# Tuning a nanobody against a DUF4258 protein

The target is a DUF4258 domain-containing protein from Puniceispirillum, or possibly one domain of it: MTKPTALTPARATKMVWKLAANDLTTWIQRVHFKEQLAKRNLIVADVRYLLKFGYVYDDAEKSSQDGFWKYKVEGKTPNSHNRSLVVVIVPDFDTKMIKFITIFWKDEYPMRNPSGMLE

The starting nanobody is: EVQLVESGGGLVQPGGSLRLSCVGSGRTSSFDNMGWYRQAPGQEPEFLARISRKGSTLYADSVKGRFTISRDLAKSTVYLQMDYLKPEDTAVYYCNADSKLLMEEAWGQGTQVTVSS

The two are predicted to dock like this:
Amino acid sequence: MTKPTALTPARATKMVWKLAANDLTTWIQRVHFKEQLAKRNLIVADVRYLLKFGYVYDDAEKSSQDGFWKYKVEGKTPNSHNRSLVVVIVPDFDTKMIKFITIFWKDEYPMRNPSGMLE
Amino acid sequence: EVQLVESGGGLVQPGGSLRLSCVGSGRTSSFDNMGWYRQAPGQEPEFLARISRKGSTLYADSVKGRFTISRDLAKSTVYLQMDYLKPEDTAVYYCNADSKLLMEEAWGQGTQVTVSS
Repeated sequence: MTKPTALTPARATKMVWKLAANDLTTWIQRVHFKEQLAKRNLIVADVRYLLKFGYVYDDAEKSSQDGFWKYKVEGKTPNSHNRSLVVVIVPDFDTKMIKFITIFWKDEYPMRNPSGMLE
Repeated sequence: EVQLVESGGGLVQPGGSLRLSCVGSGRTSSFDNMGWYRQAPGQEPEFLARISRKGSTLYADSVKGRFTISRDLAKSTVYLQMDYLKPEDTAVYYCNADSKLLMEEAWGQGTQVTVSS
């Protein structure tokens, strides 16, 4: 099998929108992601909105799982009070799965990318 | 509290068929999708099939054409019809259900399927 290559930010944005809109898509999260969401007083609706209307601007980073890539989806939500959120995901477009790694306010980490430290 | 219980596993000869059932109990009305995974010893879990509340289906390439997923929403039950079984289908089969709105999921305890002469 040929391993998938990373998507460009523009392509990733479109693919994530399609994936998030598909009713067959399964969301996978761990305790860390739920903790990060709660810590910031964010709710599941913020995550859903961000996937449907957010954008990928940065190049993908390799996931710890071979053949998969991390993407930062960014944007504002109705509950974000005009602050930009970043959610880090590892999508599987073939099996229609989204693994949620972490979420943070864009202004928390101006120079360093938390996704590169977490997995 | 949601519980999922699989049944229908067992020993079958190559070329045979089995039908797995997974019954959910408790707060099952919140689940969007139900599906099946399997895991052989020493391997990562493998996605097999998923069915939405609307009846849309997704199959892994490895089982497409041999396995059929269906569900009964009123009974909170999902089924996996497995035909033309091969020795490589031997694994523990797990039922799964999830809710995107609540970011919740449930898993069954698994049922053993063994395909051998």

The site centers on a target loop, N22 to T25, and the strand that follows, T26 to I28. Nearby lie Q29, a second loop carrying D94 and T95, strand residues K96, M97 and F100, and helical residues including F33 and V44. Numbering runs sequentially along each chain and follows no antibody scheme.

All structures and binding effects here are computed, so treat them as informed guesses, not measurements. Each step makes one or two substitutions in the parent, the best design so far.

## CDR2 and the target's two loops

The nanobody's R50 hydrogen bonds to the target's T26 and to the backbone of L24, T95 and K96, and also rests against L24 and T26. Would R50N be expected to raise or lower binding? Lower it, most likely, and by a lot. The variant has no reliable predicted placement on the target. Arginine's long side chain ends in several hydrogen bond donors, and asparagine is probably too short to bridge the same groups.

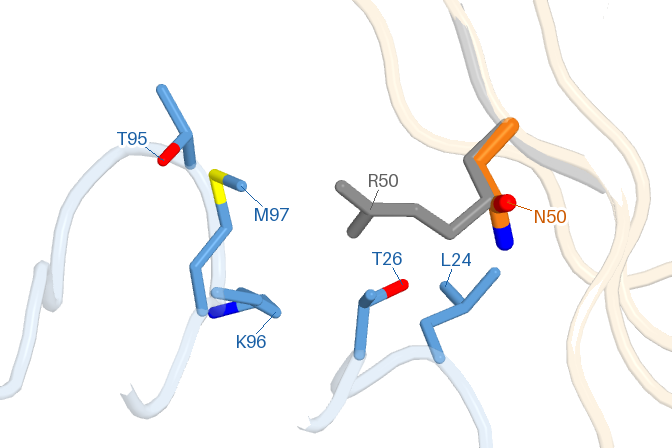
R50N laid onto the parent's pose near target L24, T26, T95 and K96, with the old side chain gray, the new one orange and target residues blue. Only one of the repeated predictions is pictured each time, with dashes for its possible hydrogen bonds; the discussion ignores those that don't recur across predictions.

Imagine a version that differs only by L58Y, replacing a CDR2 leucine that lies against the target's T95 and K96. How would its affinity compare? It is predicted to be far lower, and the binding mode becomes uncertain. Leucine may fit the nonpolar parts of those residues in a way that a larger, flat ring cannot.

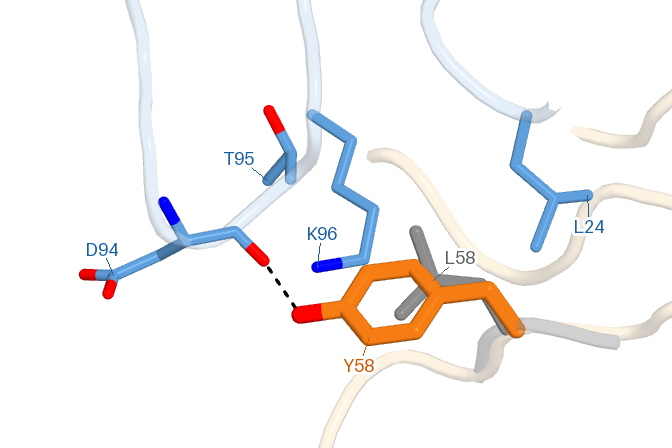
L58Y beside target D94, T95 and K96.

S56, also in CDR2, touches the target's L24. Should S56D be considered a gain-of-binding variant? No, the prediction is neutral, so serine stays. Aspartate keeps the L24 contact, suggesting that this spot can take a small charged residue but has little use for it.

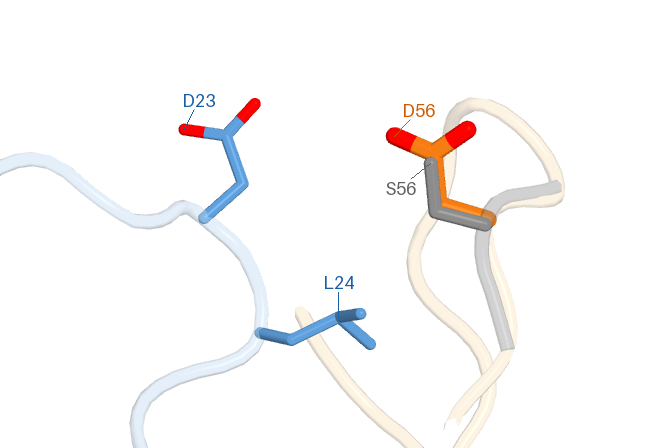
S56D with target D23 and L24.

Is the binder improved by R50Y, which puts a ring in place of the arginine linking the target's L24, T26, T95 and K96? It appears not; predicted binding worsens sharply, with no convincing docking. Tyrosine has more reach than asparagine, but its lone hydroxyl presumably cannot replace arginine's spread of donors.

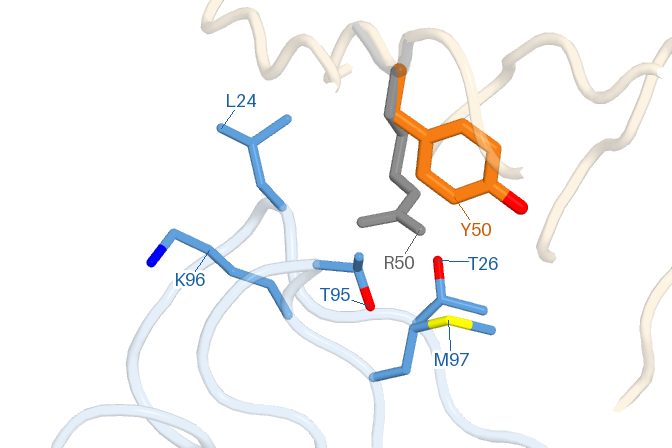
R50Y overlaid on the parent's pose, with target L24, T26, T95 and K96.

What's the binding outcome of S52F with L58V? In the parent, S52 hydrogen bonds to the target's D23 and touches L24, while L58 meets T95 and K96. The prediction is a large reduction, with no dependable pose. Phenylalanine could crowd the first loop and valine could fall short of the second, but the pair doesn't tell us which matters.

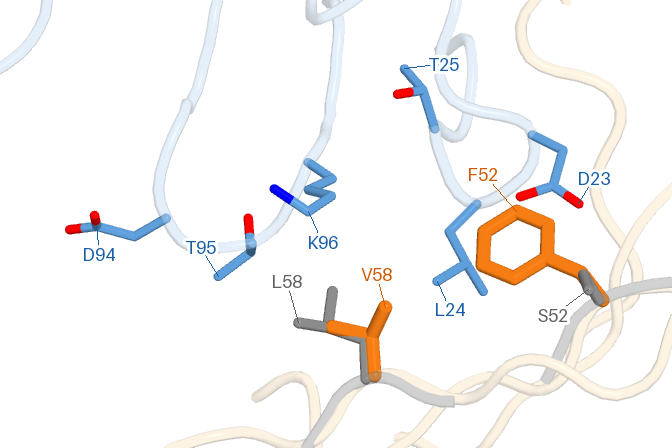
S52F and L58V laid onto the parent's pose, near target D23, L24, T95 and K96.

## Across the three CDRs

The nanobody's T57 only grazes the target's L24. M103, in CDR3, nestles among the target's W27, Q29, F33, V44 and F100, and its backbone hydrogen bonds to Q29 and K34. Would T57S with M103Y be expected to raise or lower binding? Lower it greatly, most likely, and the complex is no longer well defined. A rigid, polar-tipped ring may suit that largely hydrophobic pocket less than flexible methionine, though T57S could contribute.

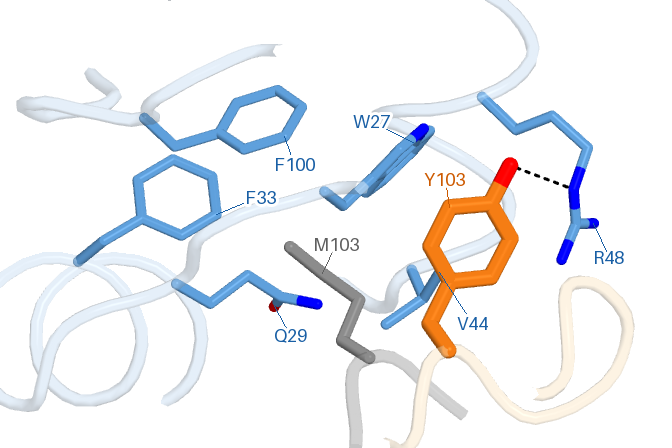
M103Y among target W27, Q29, F33, V44 and F100.

In CDR1, N33 hydrogen bonds to the backbone of the target's D23 and L24 and leans on L24. How would affinity compare with N33D alone? It is modelled as far lower, without a trustworthy pose. The shape hardly changes, so chemistry is the likely cause: aspartate loses the amide donor and brings a negative charge toward backbone carbonyls and the acidic D23.

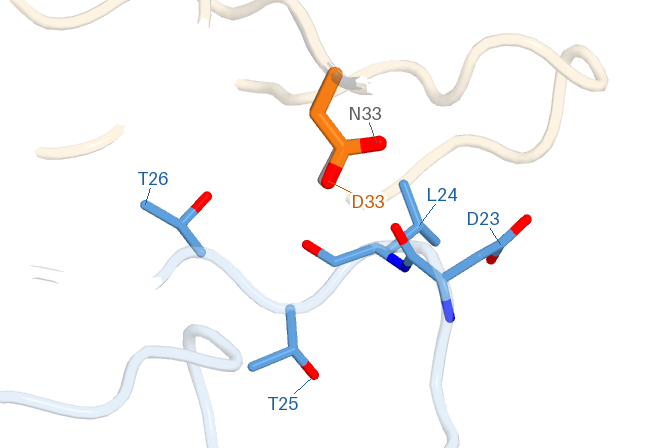
N33D overlaid on the parent's pose beside target D23, L24 and T25.

Should K54H with L58M count as a gain of binding, given that CDR2's K54 brushes the target's D23 and L58 sits against T95 and K96? No, it is predicted to lose binding, though less severely than the earlier losses. Its placement is again uncertain. Methionine may not reproduce leucine's branched shape, but the histidine's effect cannot be separated out.

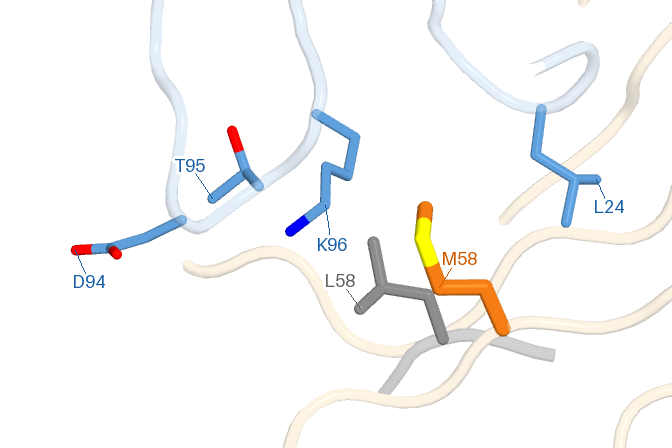
L58M near target D94, T95 and K96.

Is the binder improved by T57A with L58V, trimming both the light contact with the target's L24 and the packing against T95 and K96? It appears not; computed binding is far worse and no clear pose emerges. Every variant lacking L58 has lost ground, which suggests a close fit to leucine, although only L58Y tests that position alone.

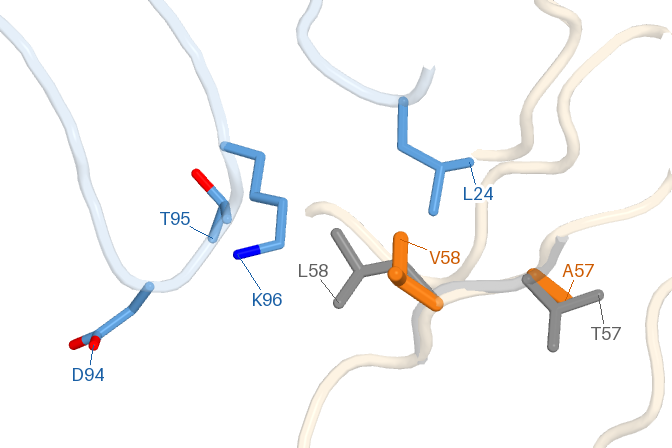
T57A and L58V laid onto the parent's pose, with target L24, T95 and K96.

CDR1's F31 makes no consistent contact with the target. What's the binding outcome of F31I? A predicted improvement, and this variant becomes the parent. Isoleucine makes no consistent contact either, so the interface doesn't explain the gain. An effect on the shape of CDR1 is one possibility.

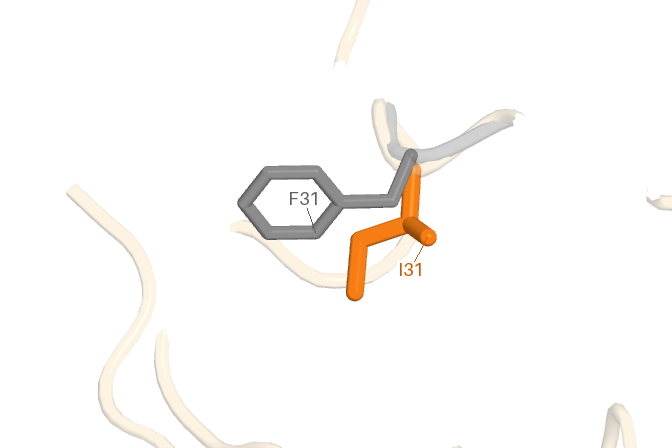
F31I, with no target residue close enough to draw.

Would K54S, shortening the lysine that skims the target's D23, be expected to raise or lower binding? Neither; it would likely leave binding unchanged, and lysine stays. Serine forms a hydrogen bond to D23, but that may be worth little where water can do the same job.

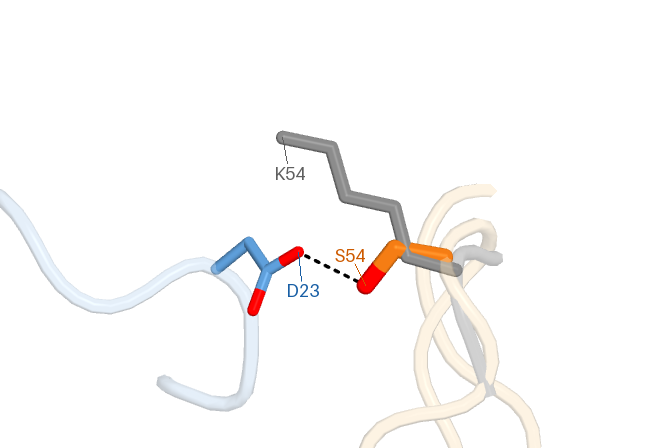
K54S next to target D23.

## CDR3 and the target's T26–I28 strand

The nanobody's K100 hydrogen bonds to the backbone of the target's D23 and T25 and lies along W27, while T57 just reaches L24. Imagine a version carrying T57V and K100Y: how would its affinity compare? Far lower, by prediction, with no settled binding mode. Tyrosine probably cannot mimic a flexible chain that delivers a charged donor to the backbone. Still, T57 changes too, and every variant altering it has fared badly.

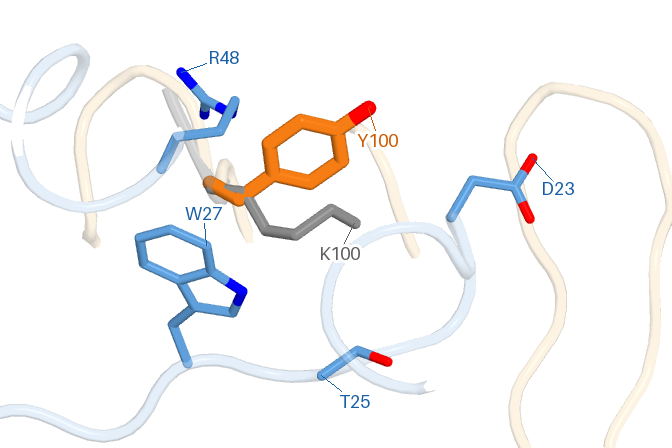
K100Y with target D23, T25, W27 and R48.

Two CDR3 glutamates make only glancing contact, E104 with the target's K34 and E105 with I28. Should E104F with E105W be considered a gain-of-binding variant? Yes, it is predicted to gain binding, and both substitutions are carried forward. W105 covers the target's T26, I28 and M97, plausibly burying nonpolar surface, while F104 finds no lasting partner.

The rest of the interface shifts too. The backbone of the nanobody's K100 gains a hydrogen bond to the target's Q29. Its bond to the D23 backbone disappears, as do an N33 bond to the T25 backbone and framework Y37's contact with M97.

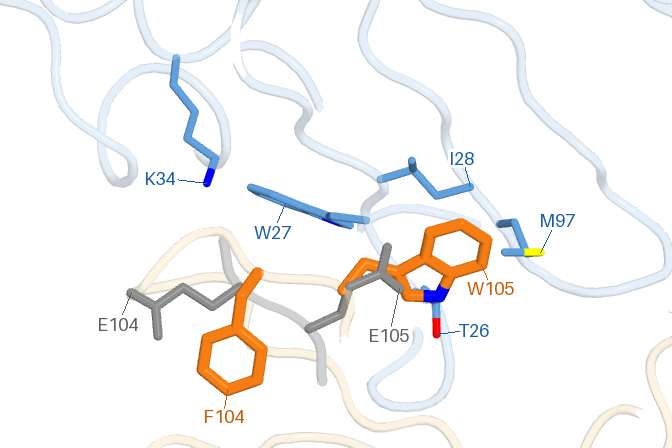
E104F and E105W, with target T26, I28, K34 and M97.

Is the binder improved by W105E, which restores glutamate where tryptophan meets the target's T26, I28 and M97 but keeps F104? It appears not; predicted binding worsens, so W105 stays. Glutamate touches I28 and forms a salt bridge with the target's R30, but the T26 and M97 contacts go, along with the K100 backbone bond to Q29. This isolates tryptophan's value and suggests that broad packing is worth more here than a charge pair.

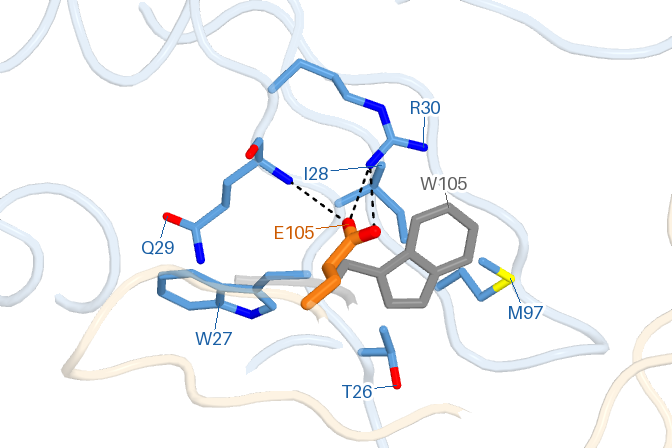
W105E near target T26, I28, R30 and M97.

## Position 54 and the target's D23

In the current parent, K54 still makes only slight contact with the target's D23. What's the binding outcome of K54S in this background? No meaningful shift is predicted. Serine again hydrogen bonds to D23, with no evident benefit.

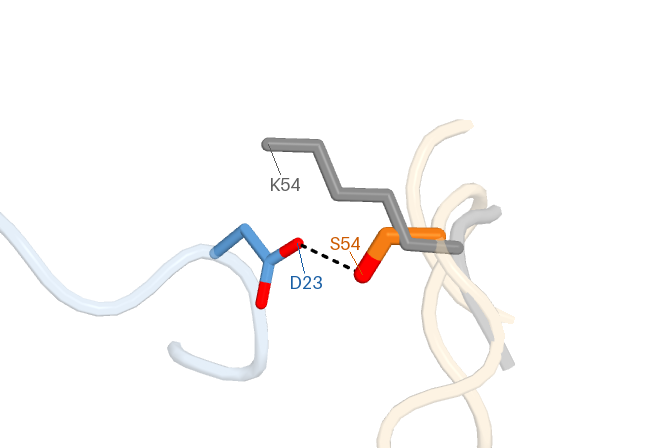
K54S in the W105 background, beside target D23.

Would K54Y, putting an aromatic ring at that same light contact, be expected to raise or lower binding? Neither, most likely. Tyrosine settles against the target's D23, but a small charged residue probably offers a ring little to bury.

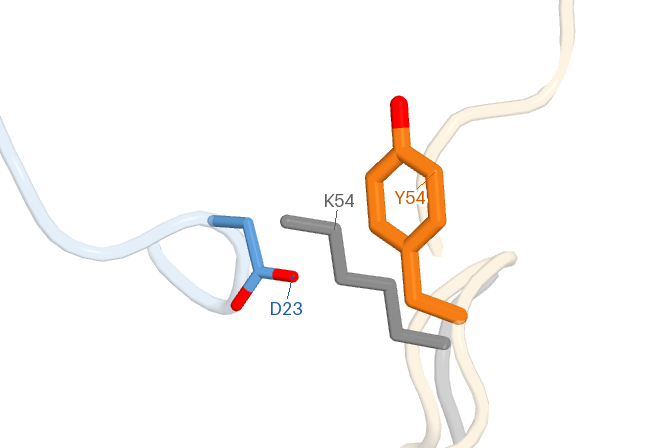
K54Y alongside target D23.

How would affinity compare with K54R, which keeps a positive charge near the target's D23? It is predicted to be comparable, and K54 remains. Arginine makes the same marginal contact as lysine. This position seems tolerant, which hints that L58M drove the earlier loss with K54H, though histidine is never tested alone.

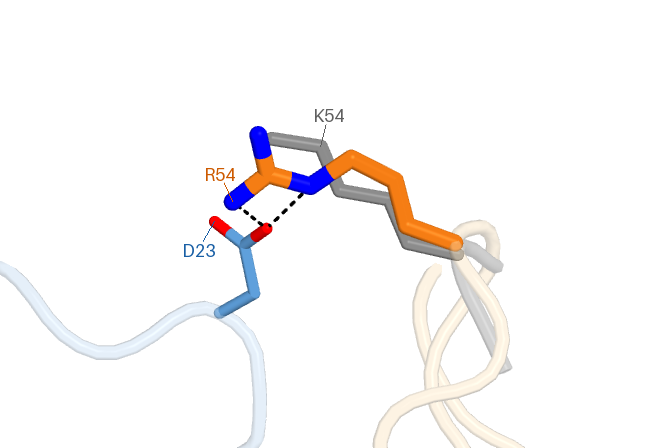
K54R near target D23.

## CDR3 between the target's strand and helices

Neither S30 in CDR1 nor F104 in CDR3 has a steady contact with the target. Should S30I with F104D be considered a gain-of-binding variant? Yes, it gains binding in the model and becomes the parent. I30 still has no regular partner, but D104 makes a backbone-to-backbone hydrogen bond with the target's W27.

Elsewhere, the nanobody's K54 forms a salt bridge with D23, K100 regains its bond to the D23 backbone, and L102's backbone bonds to Q29. Three hydrogen bonds go: S52 to D23, K100's backbone to Q29 and M103's backbone to K34. CDR3 may be seating better along the target's strand, but neither substitution can take the credit alone.

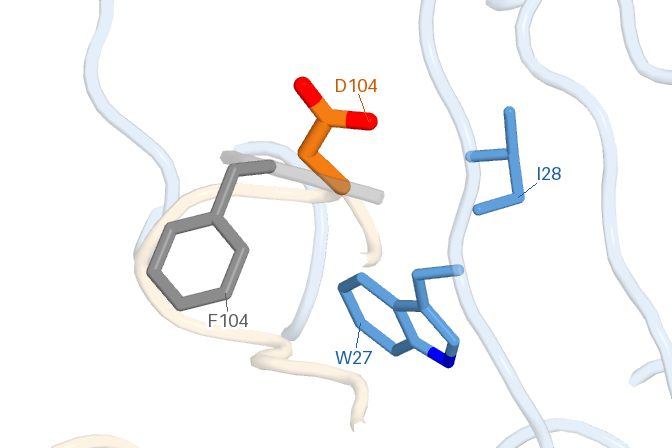
F104D beside target W27 and I28.

The nanobody's M103 fills the pocket formed by the target's W27, Q29, F33, V44 and F100, with a backbone bond to Q29. Is the binder improved by M103F? It appears not; predicted binding worsens. Phenylalanine keeps the backbone bond and most of the packing, loses F33, and reaches the target's V47 and R48. The nanobody's K100 also gains a hydrogen bond to the R48 backbone. Despite the added contacts, a rigid ring seems to fit less well than methionine, consistent with the M103Y pair.

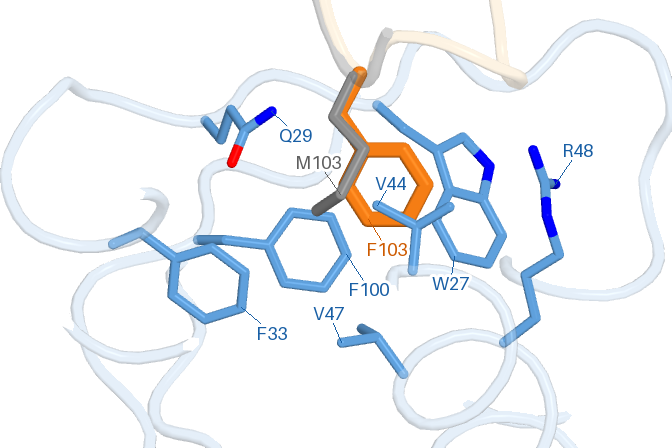
M103F among target W27, F33, V44, V47, R48 and F100.

## What this target wants

The best design comes from the S30I and F104D step. It differs from the start by S30I, F31I, E104D and E105W, has a confidently modelled interface and is predicted to bind far better.

Its sequence is: EVQLVESGGGLVQPGGSLRLSCVGSGRTSIIDNMGWYRQAPGQEPEFLARISRKGSTLYADSVKGRFTISRDLAKSTVYLQMDYLKPEDTAVYYCNADSKLLMDWAWGQGTQVTVSS

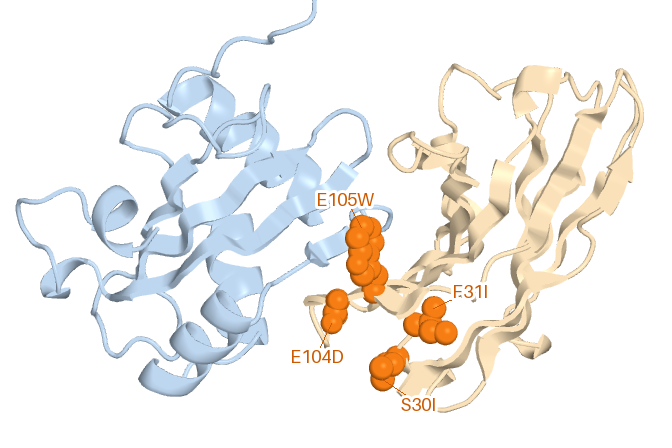
The final complex, with the target pale blue, the nanobody pale orange and side chains that differ from the start as orange spheres.

The predictions favor hydrogen bond donors aimed at the target's loop backbones. The nanobody's N33 serves D23 and L24, R50 spans L24, T95 and K96, and K100 reaches D23 and T25, though K100 is only tested in a pair. Framework F47 on T95 and CDR3's D98 on T26 add untested support.

They also favor well-matched hydrophobic side chains: leucine at 58 against the target's T95 and K96, flexible methionine at 103 in the pocket by W27 and F33, and tryptophan at 105 over T26, I28 and M97. Position 104 contributes through its backbone in the best design. Isoleucine at 31 helps without an evident contact, while the case for I30 and D104 rests on their joint result. Position 54 accepts varied side chains, and 56 takes serine or aspartate.

The predictions argue against replacing R50 or L58, an acid at 33 or 105, and a ring at 103. Rings at 52 and 100 and changes to T57 are suspect, on evidence from pairs only. Here, an extra contact does not by itself mean better predicted binding.